Nanobody design against an Actinomycetes helix-turn-helix protein

The target is a helix-turn-helix domain-containing protein from Actinomycetes, possibly just one domain of it.

Target sequence: MSPRELERRAKHKLAVLRHVEEVSGNVSATCRYYSISRQCYYTWRRRFDEEGLDGLKDRSSVPHISQRRPIRRSSRTSCG

Starting nanobody, numbered sequentially along its chain: QVQLVESGGGLVQAGGSLRLSCAVSGRSLSRLLFGWFRQAPGKEREFVAGIKWSDGSTYVADSAKGRFTISRDNAKNSVYLQMDSLKPEDTALYYCAAARNLFGRIQTNDDYFEYWGQGTQVTVSS

Modelled complex:
């Protein structure tokens, strides 16, 4: 992913955080409007608090899944 | 990780006073917003008062203004709610809560807050 696209995505996440802080005051409603999970919102909030905009940039690591097991799929959303 | 433990609840007569304590453990308290919420049976949880750890600035809900005071003690890592002139309608389970506060505005919606204690019961008899 290009540096320009990483920054664009990070700025979108920041806009979501700012919407809660400055506009709605309502996490659930904001998450519903932007189609994100509350878990992602809180992850983004923590990362921004710790690292600023750089903390909102997507991480390049992709988990390797090499096991052959019958497992129930969980709802897993990468927060980028 | 932030952990919150409330104490100080109990039974008190109307017109009386009670002080709730919230012992805070964890790191980076200076970046946290703290709040007291309460929930009476059959009602939604409501904001009572909030304090920013960094500068001690506070906000108190209209229902508690003039009667309740929120404060913090840096040395004891504690947040307090002093409740005076208590009324039967103050009867509720009181919760201490905390959140990372990005831009310094005190937020009053419970879904903003990330960390919650187990609550302490306050019962005001008439």
């Amino acid at each position: 992913m290009s540096p320009r696209e990483l920054e664009r995505r990070a700025k979108h996440k920041l806009a979501v955080l700012r919407h809660v802080e400055e506009v709605s005051g309502n996490v659930s409603a904001t998450c519903r409007y932007y189609s994100i999970s509350r878990q992602c919102y809180y992850t983004w909030r923590r990362r921004f608090d710790e690292e600023g905009l750089d903390g909102l940039k997507d991480r390049s690591s992709v988990p390797h899944i090499s096991q052959r097991r019958p497992i129930r799929r969980s709802s897993r959303t990468s927060c980028g | 990780q932030v952990q919150l433990v409330e104490s100080g609840g109990g039974l008190v007569q109307a017109g009386g006073s009670l002080r709730l304590s919230c012992a805070v453990s964890g790191r980076s308290l200076s970046r946290l917003l703290f709040g007291w919420f309460r929930q009476a049976p059959g009602k939604e949880r409501e904001f009572v008062a909030g304090i920013k750890w960094s500068d001690g600035s506070t906000y108190v809900a209209d229902s508690a203004k003039g009667r309740f005071t929120i404060s913090r003690d840096n040395a004891k890592n504690s947040v307090y709610l002093q409740m005076d002139s208590l009324k039967p309608e103050d009867t509720a389970l009181y919760y201490c809560a905390a959140a990372r506060n990005l831009f310094g505005r005190i937020q009053t919606n419970d879904d903003y807050f990330e960390y919650w204690g187990q609550g302490t019961q306050v019962t005001v008899s008439s």

All structures and outcomes described here are computed predictions, not laboratory measurements.

The first round makes the swap E114W in the binder's CDR3 loop and is expected to reduce affinity greatly. Glu114 lies against the target's Tyr42 and Arg45, forming a salt bridge with the arginine. Tryptophan is bulky and uncharged, which probably suits this spot poorly, and the variant cannot be placed reliably. The starting sequence remains the working design.

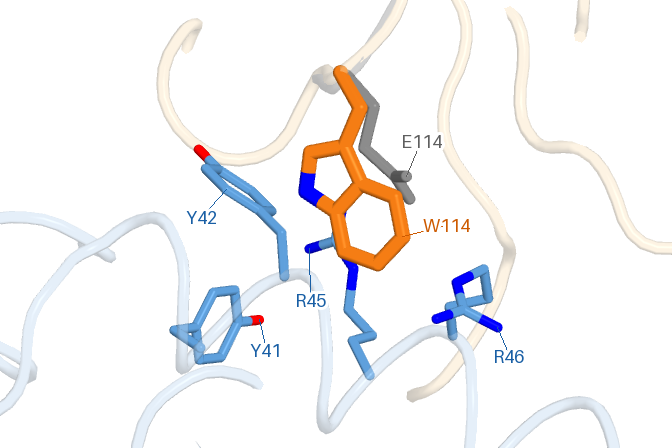
E114W laid onto the earlier pose near target Tyr42, Arg45 and Arg46, with the old side chain gray, the new one orange and target residues blue. Only one of the repeated predictions is pictured each time, with dashes for its possible hydrogen bonds; a bond that most other predictions lack is treated as absent in the text.

Q107Y+D111R, both in CDR3, is far inferior by the score and is dropped. The binder's Gln107 hydrogen-bonds to the backbone of target Glu21. Its Asp111 hydrogen-bonds to target Val27, Ser28 and Tyr42 and pairs with Arg38. An arginine here would face a like charge, though either swap could explain why no dependable pose emerges.

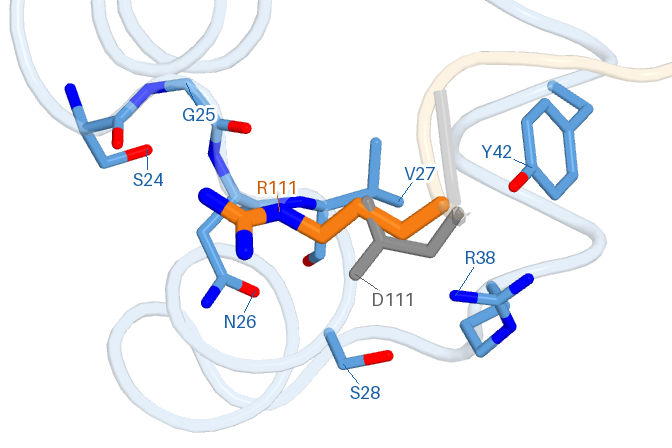
D111R laid onto the earlier pose near target Val27, Ser28, Arg38 and Tyr42.

Next comes F103H+E114T, with a large expected reduction in affinity. The binder's Phe103, in CDR3, rests against target Arg18, Glu21 and Phe48. Histidine offers a smaller, more polar ring, while threonine cannot reproduce the salt bridge from Glu114. The binding position becomes uncertain, and neither swap is kept.

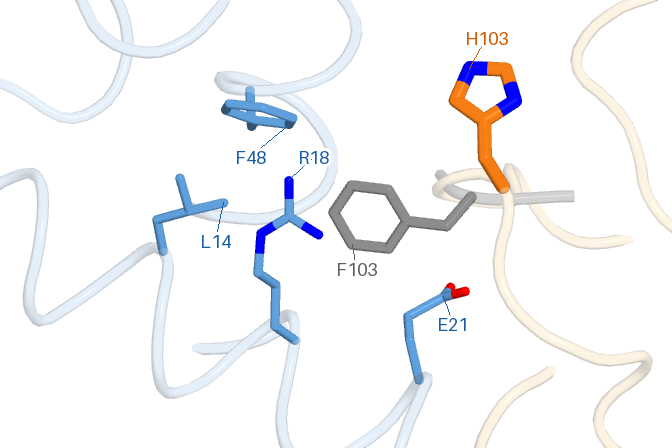
F103H beside target Leu14, Arg18, Glu21 and Phe48.

R100Y+Q107Y is inferior to the working design by the score. The binder's Arg100, also in CDR3, has mixed surroundings: it forms a salt bridge with target Asp49 but sits close to the like-charged Arg46. Tyrosine removes both the attraction and the repulsion. With position 107 changing too and no trustworthy pose, the cause stays unclear, and the pair is discarded.

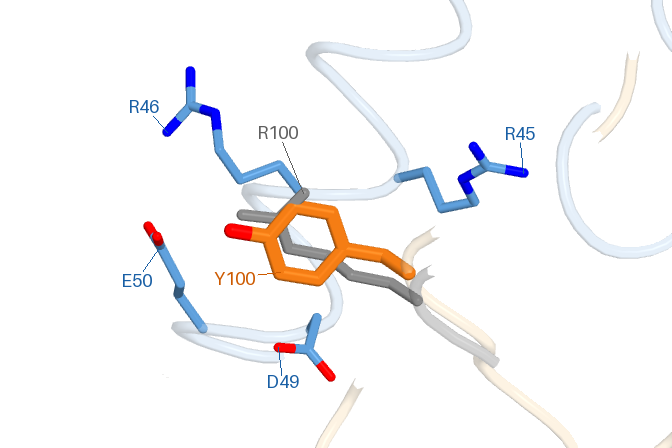
R100Y beside target Arg45, Arg46 and Asp49.

The pair R31K+R100K is expected to reduce affinity and is set aside. The binder's Arg31, in CDR1, shares target Asp49 with Arg100 as a salt-bridge partner. Lysine keeps the charge but lacks arginine's flat, branched tip, so charge alone seems insufficient at one or both positions. The modelled complex is too uncertain to say which.

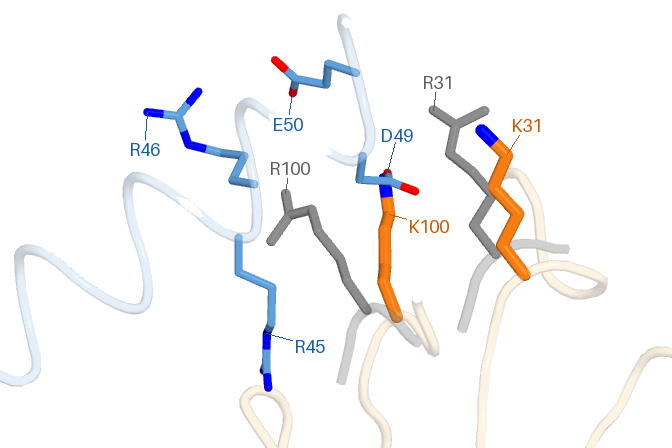
R100K and R31K near target Arg45, Arg46, Asp49 and Glu50.

On its own, Y112L proves far inferior by the score. The binder's Tyr112, in CDR3, nestles among target Val20, Glu21, Val27 and Arg45, with hydrogen bonds to Glu21 and, through its own backbone, to Arg45. The leucine variant finds no convincing placement, perhaps because a branched side chain cannot fill the space of a flat ring. Tyrosine stays.

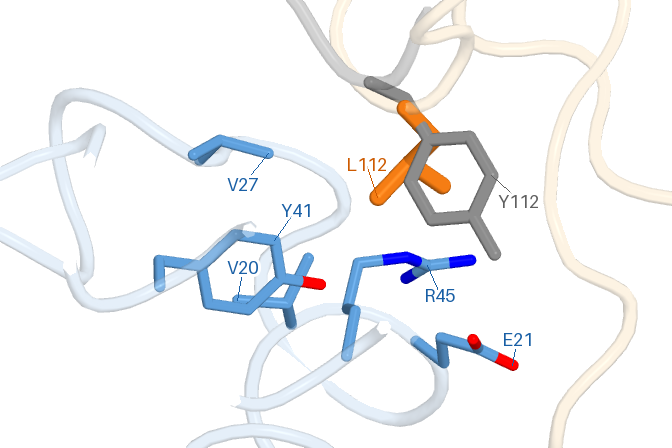
Y112L among target Val20, Glu21, Val27 and Arg45.

With D111Y+E114D, affinity is expected to fall sharply, so the working design is unchanged. Tyrosine puts a large neutral ring where the binder's Asp111 bonds to target Ser28 and Arg38. Aspartate at 114 retains the charge but has less reach toward target Arg45. Either could be responsible, and there is no reliable pose to inspect.

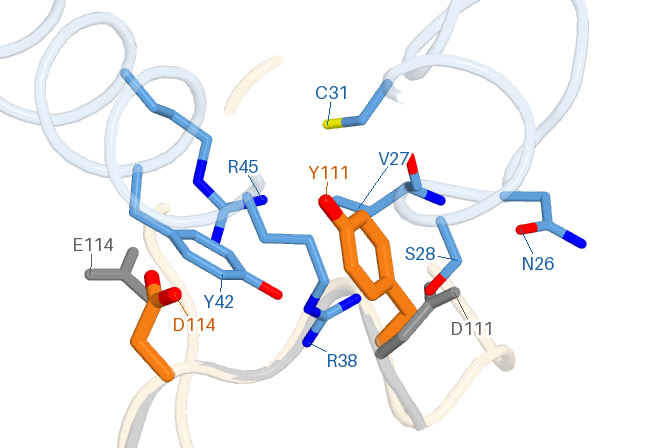
D111Y and E114D laid onto the earlier pose near target Ser28, Arg38, Tyr42 and Arg45.

The next round, S28R+R105Y, is expected to enhance affinity and becomes the working design. In the binder's CDR1, Ser28 has no lasting contact, whereas Arg28 just reaches the target's acidic Asp49 and Glu50. In CDR3, Arg105 only grazes target Glu21 and Glu22, but Tyr105 lies against both. The binder's Phe103 also gains contact with target Leu14 and Leu17. Closer packing and favorable charge may each contribute.

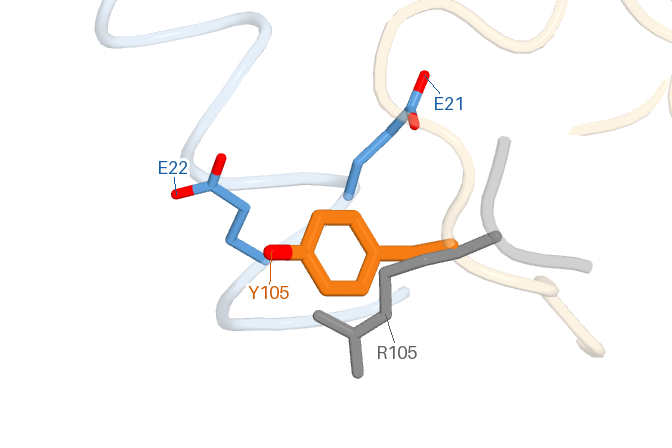
R105Y beside target Glu21 and Glu22.

L102I+D111T is far inferior to this new working design by the score and is not retained. The binder's Leu102, in CDR3, fits against target Leu17, Arg45, Phe48 and Asp49, and its backbone bonds to Glu21. Isoleucine branches nearer the backbone and may distort that fit, while threonine at 111 gives up the charge facing target Arg38. The variant has no well-defined pose.

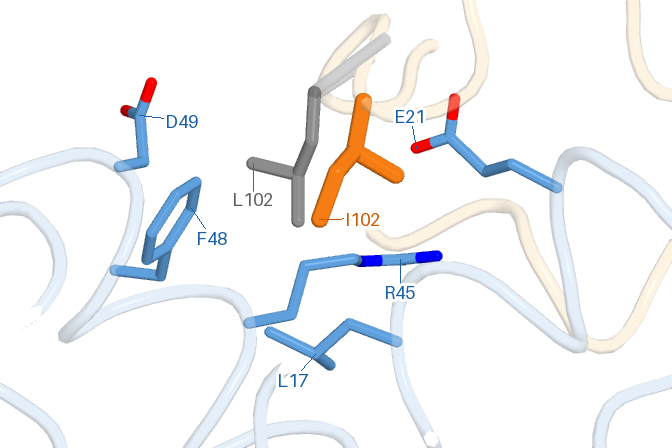
L102I laid onto the earlier pose near target Leu17, Arg45, Phe48 and Asp49.

A large reduction in affinity is expected from Y105R+Q107G. The restored Arg105 touches target Glu21 and bonds to the backbone of Glu22, but loses tyrosine's packing against Glu22. Gly107 gives up glutamine's hydrogen bond and packing at target Glu21, and may also loosen the loop. A new contact from the binder's Phe103 to target Glu22 does not compensate, and both swaps are dropped.

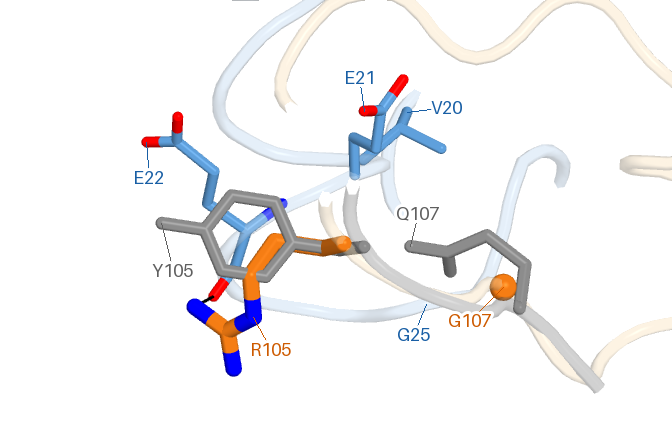
Y105R and Q107G near target Glu21, Glu22 and Gly25.

Q107R+Y112F is superior by the score, and both swaps are carried forward. The binder's Arg107 bonds to the backbones of both target Glu21 and Glu22 and reaches Gly25. Phe112 loses tyrosine's hydrogen bond to Glu21 and some packing, yet still rests on target Val20 and Glu21 and keeps its backbone bond to Arg45. The binder's Tyr105 also gains a backbone bond to Glu21. The credit cannot be divided, but given the Y112L result, the ring at 112 appears to matter more than the hydroxyl.

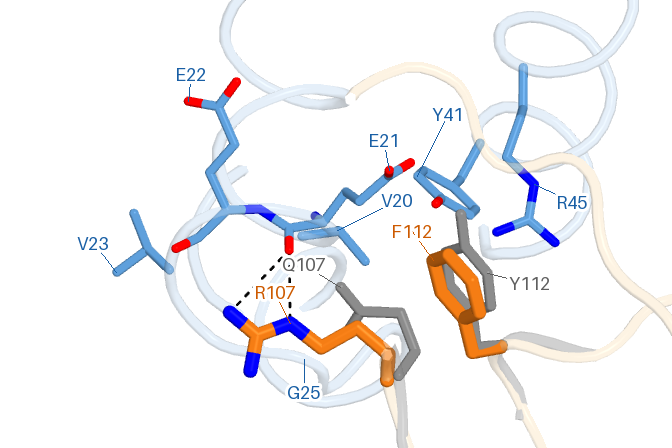
Y112F and Q107R near target Val20, Glu21, Glu22, Gly25 and Arg45.

R31I+L102R is expected to reduce affinity markedly and is rejected. Isoleucine cannot make the salt bridge or hydrogen bond that the binder's Arg31 forms with target Asp49. Arginine at 102 brings a charge to the greasy patch at target Leu17 and Phe48, close to Arg45. Both are plausible reasons why the model fails to settle on a pose.

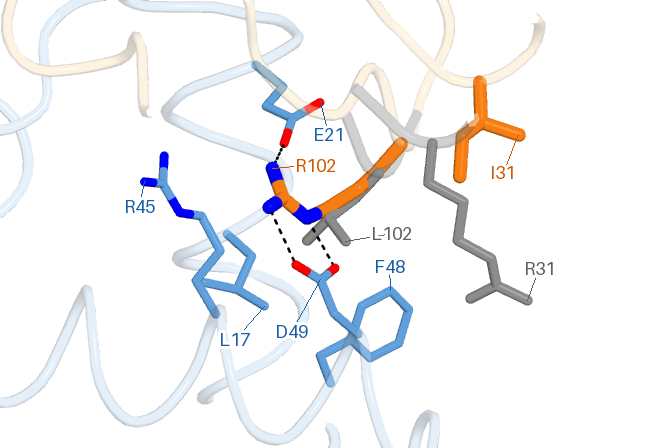
L102R and R31I near target Leu17, Arg45, Phe48 and Asp49.

The single swap E114Q is far inferior by the score, so glutamate stays. The binder's Gln114 only brushes target Arg45, the salt bridge is gone, and Arg100 loses its packing on target Arg46. Because glutamine has nearly the shape of glutamate, this is good evidence that the negative charge matters.

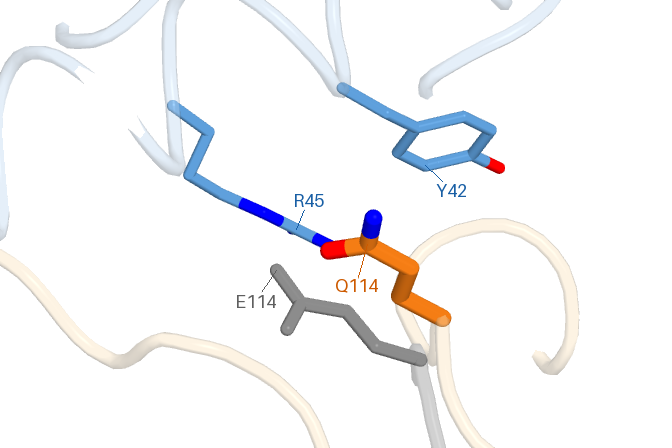
E114Q beside target Tyr42 and Arg45.

N101V, in CDR3, leaves the score essentially level and is not adopted. The binder's Asn101 hydrogen-bonds to target Glu21, whereas valine makes only glancing contact. That bond apparently adds little, perhaps because several other binder residues also hold Glu21.

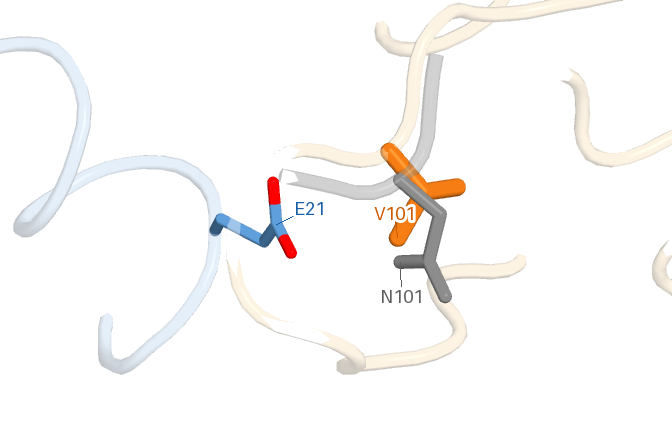
N101V beside target Glu21.

R100I is expected to enhance affinity and joins the working design. The binder's Ile100 keeps the packing against target Arg45, Arg46 and Asp49, though the salt bridge to Asp49 goes. The binder's Glu114 gains a salt bridge with Arg46 and contact with Tyr42, while its Arg31 trades a hydrogen bond for packing on Asp49. Removing a positive charge beside two target arginines, with a compact side chain that still fills the site, probably outweighs the losses.

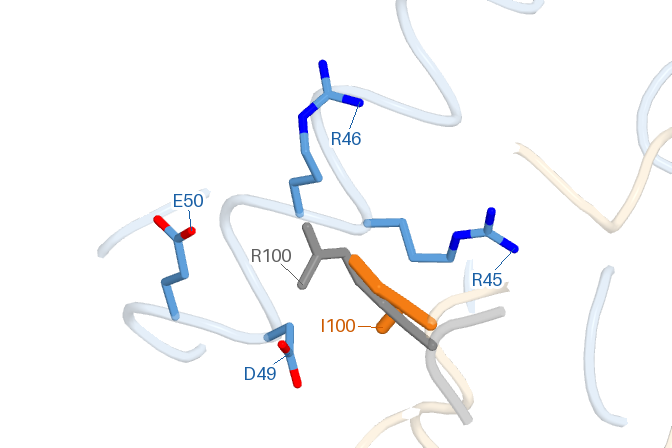
R100I beside target Arg45, Arg46 and Asp49.

By the score, I100L+F103L is inferior, and it is left behind. The binder's Leu100 touches the same residues as isoleucine, but Leu103 no longer reaches target Leu17 or Phe48. The binder's Gly104 and Tyr105 also lose their backbone bonds to target Glu21. The contacts point to the missing ring at 103, although that swap is not tested alone.

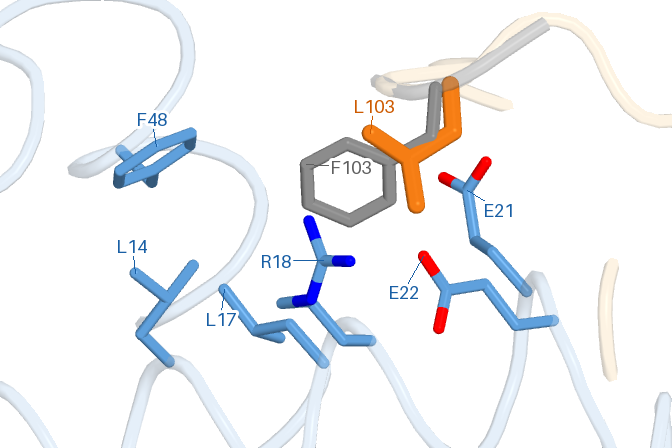
F103L near target Leu17, Arg18, Glu21, Glu22 and Phe48.

R107S+Y115F leaves expected affinity about the same, and the working design stands. The binder's Ser107 loses arginine's bonds to the backbones of target Glu21 and Glu22, and Phe115, in CDR3, loses tyrosine's faint contact with target Arg46. The binder's Tyr105 gives up some of its hold on Glu21 and Glu22 but now bonds to and rests on target Gly25, which may offset the losses.

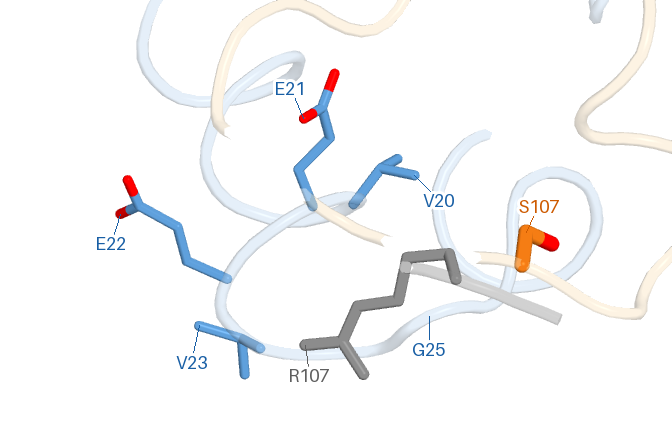
R107S near target Glu21, Glu22 and Gly25.

The best design overall carries S28R+R100I+R105Y+Q107R+Y112F. It is far superior to the starting nanobody by the score, and its interface is predicted with confidence.

Final sequence: QVQLVESGGGLVQAGGSLRLSCAVSGRRLSRLLFGWFRQAPGKEREFVAGIKWSDGSTYVADSAKGRFTISRDNAKNSVYLQMDSLKPEDTALYYCAAAINLFGYIRTNDDFFEYWGQGTQVTVSS

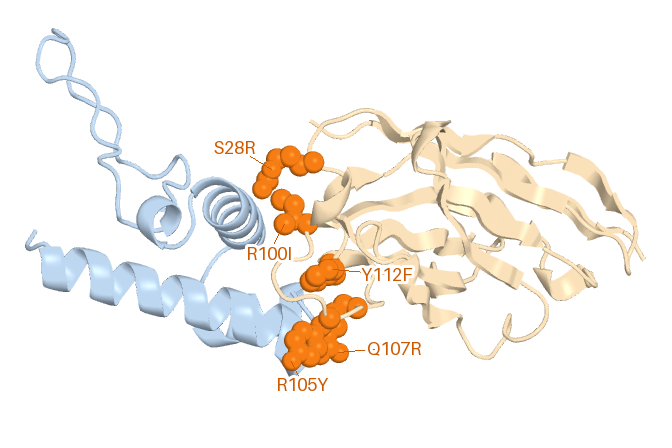
The whole final complex, with the target pale blue, the binder pale orange and the side chains that differ from the start as orange spheres.

The predictions favor a binder whose CDR3 packs across the target's helices and surrounds Glu21 with hydrogen bonds, many from the binder's backbone. They favor leucine at binder position 102 and phenylalanine at 103 against target Leu17 and Phe48, tyrosine at 105 over Glu21 and Glu22, and an aromatic ring at 112 beside Val20. At 100 they prefer isoleucine to arginine next to target Arg45 and Arg46.

Around this core, the predictions favor glutamate at binder position 114, which ends up paired with target Arg46, and aspartate at 111, bonding to target Val27, Ser28 and Tyr42. Arginines at binder positions 28 and 31 meet target Asp49. The preferences at 28, 31, 102, 103, 105 and 111 rest on paired swaps and are less certain. Positions 101 and 115 look tolerant, and 107 accepts arginine or serine.

The clearest things to avoid are removing the negative charge at 114 and losing the ring at 112. The predictions also caution against replacing Asp111, altering Leu102, shrinking Phe103 or placing positive charge beside the target's arginines.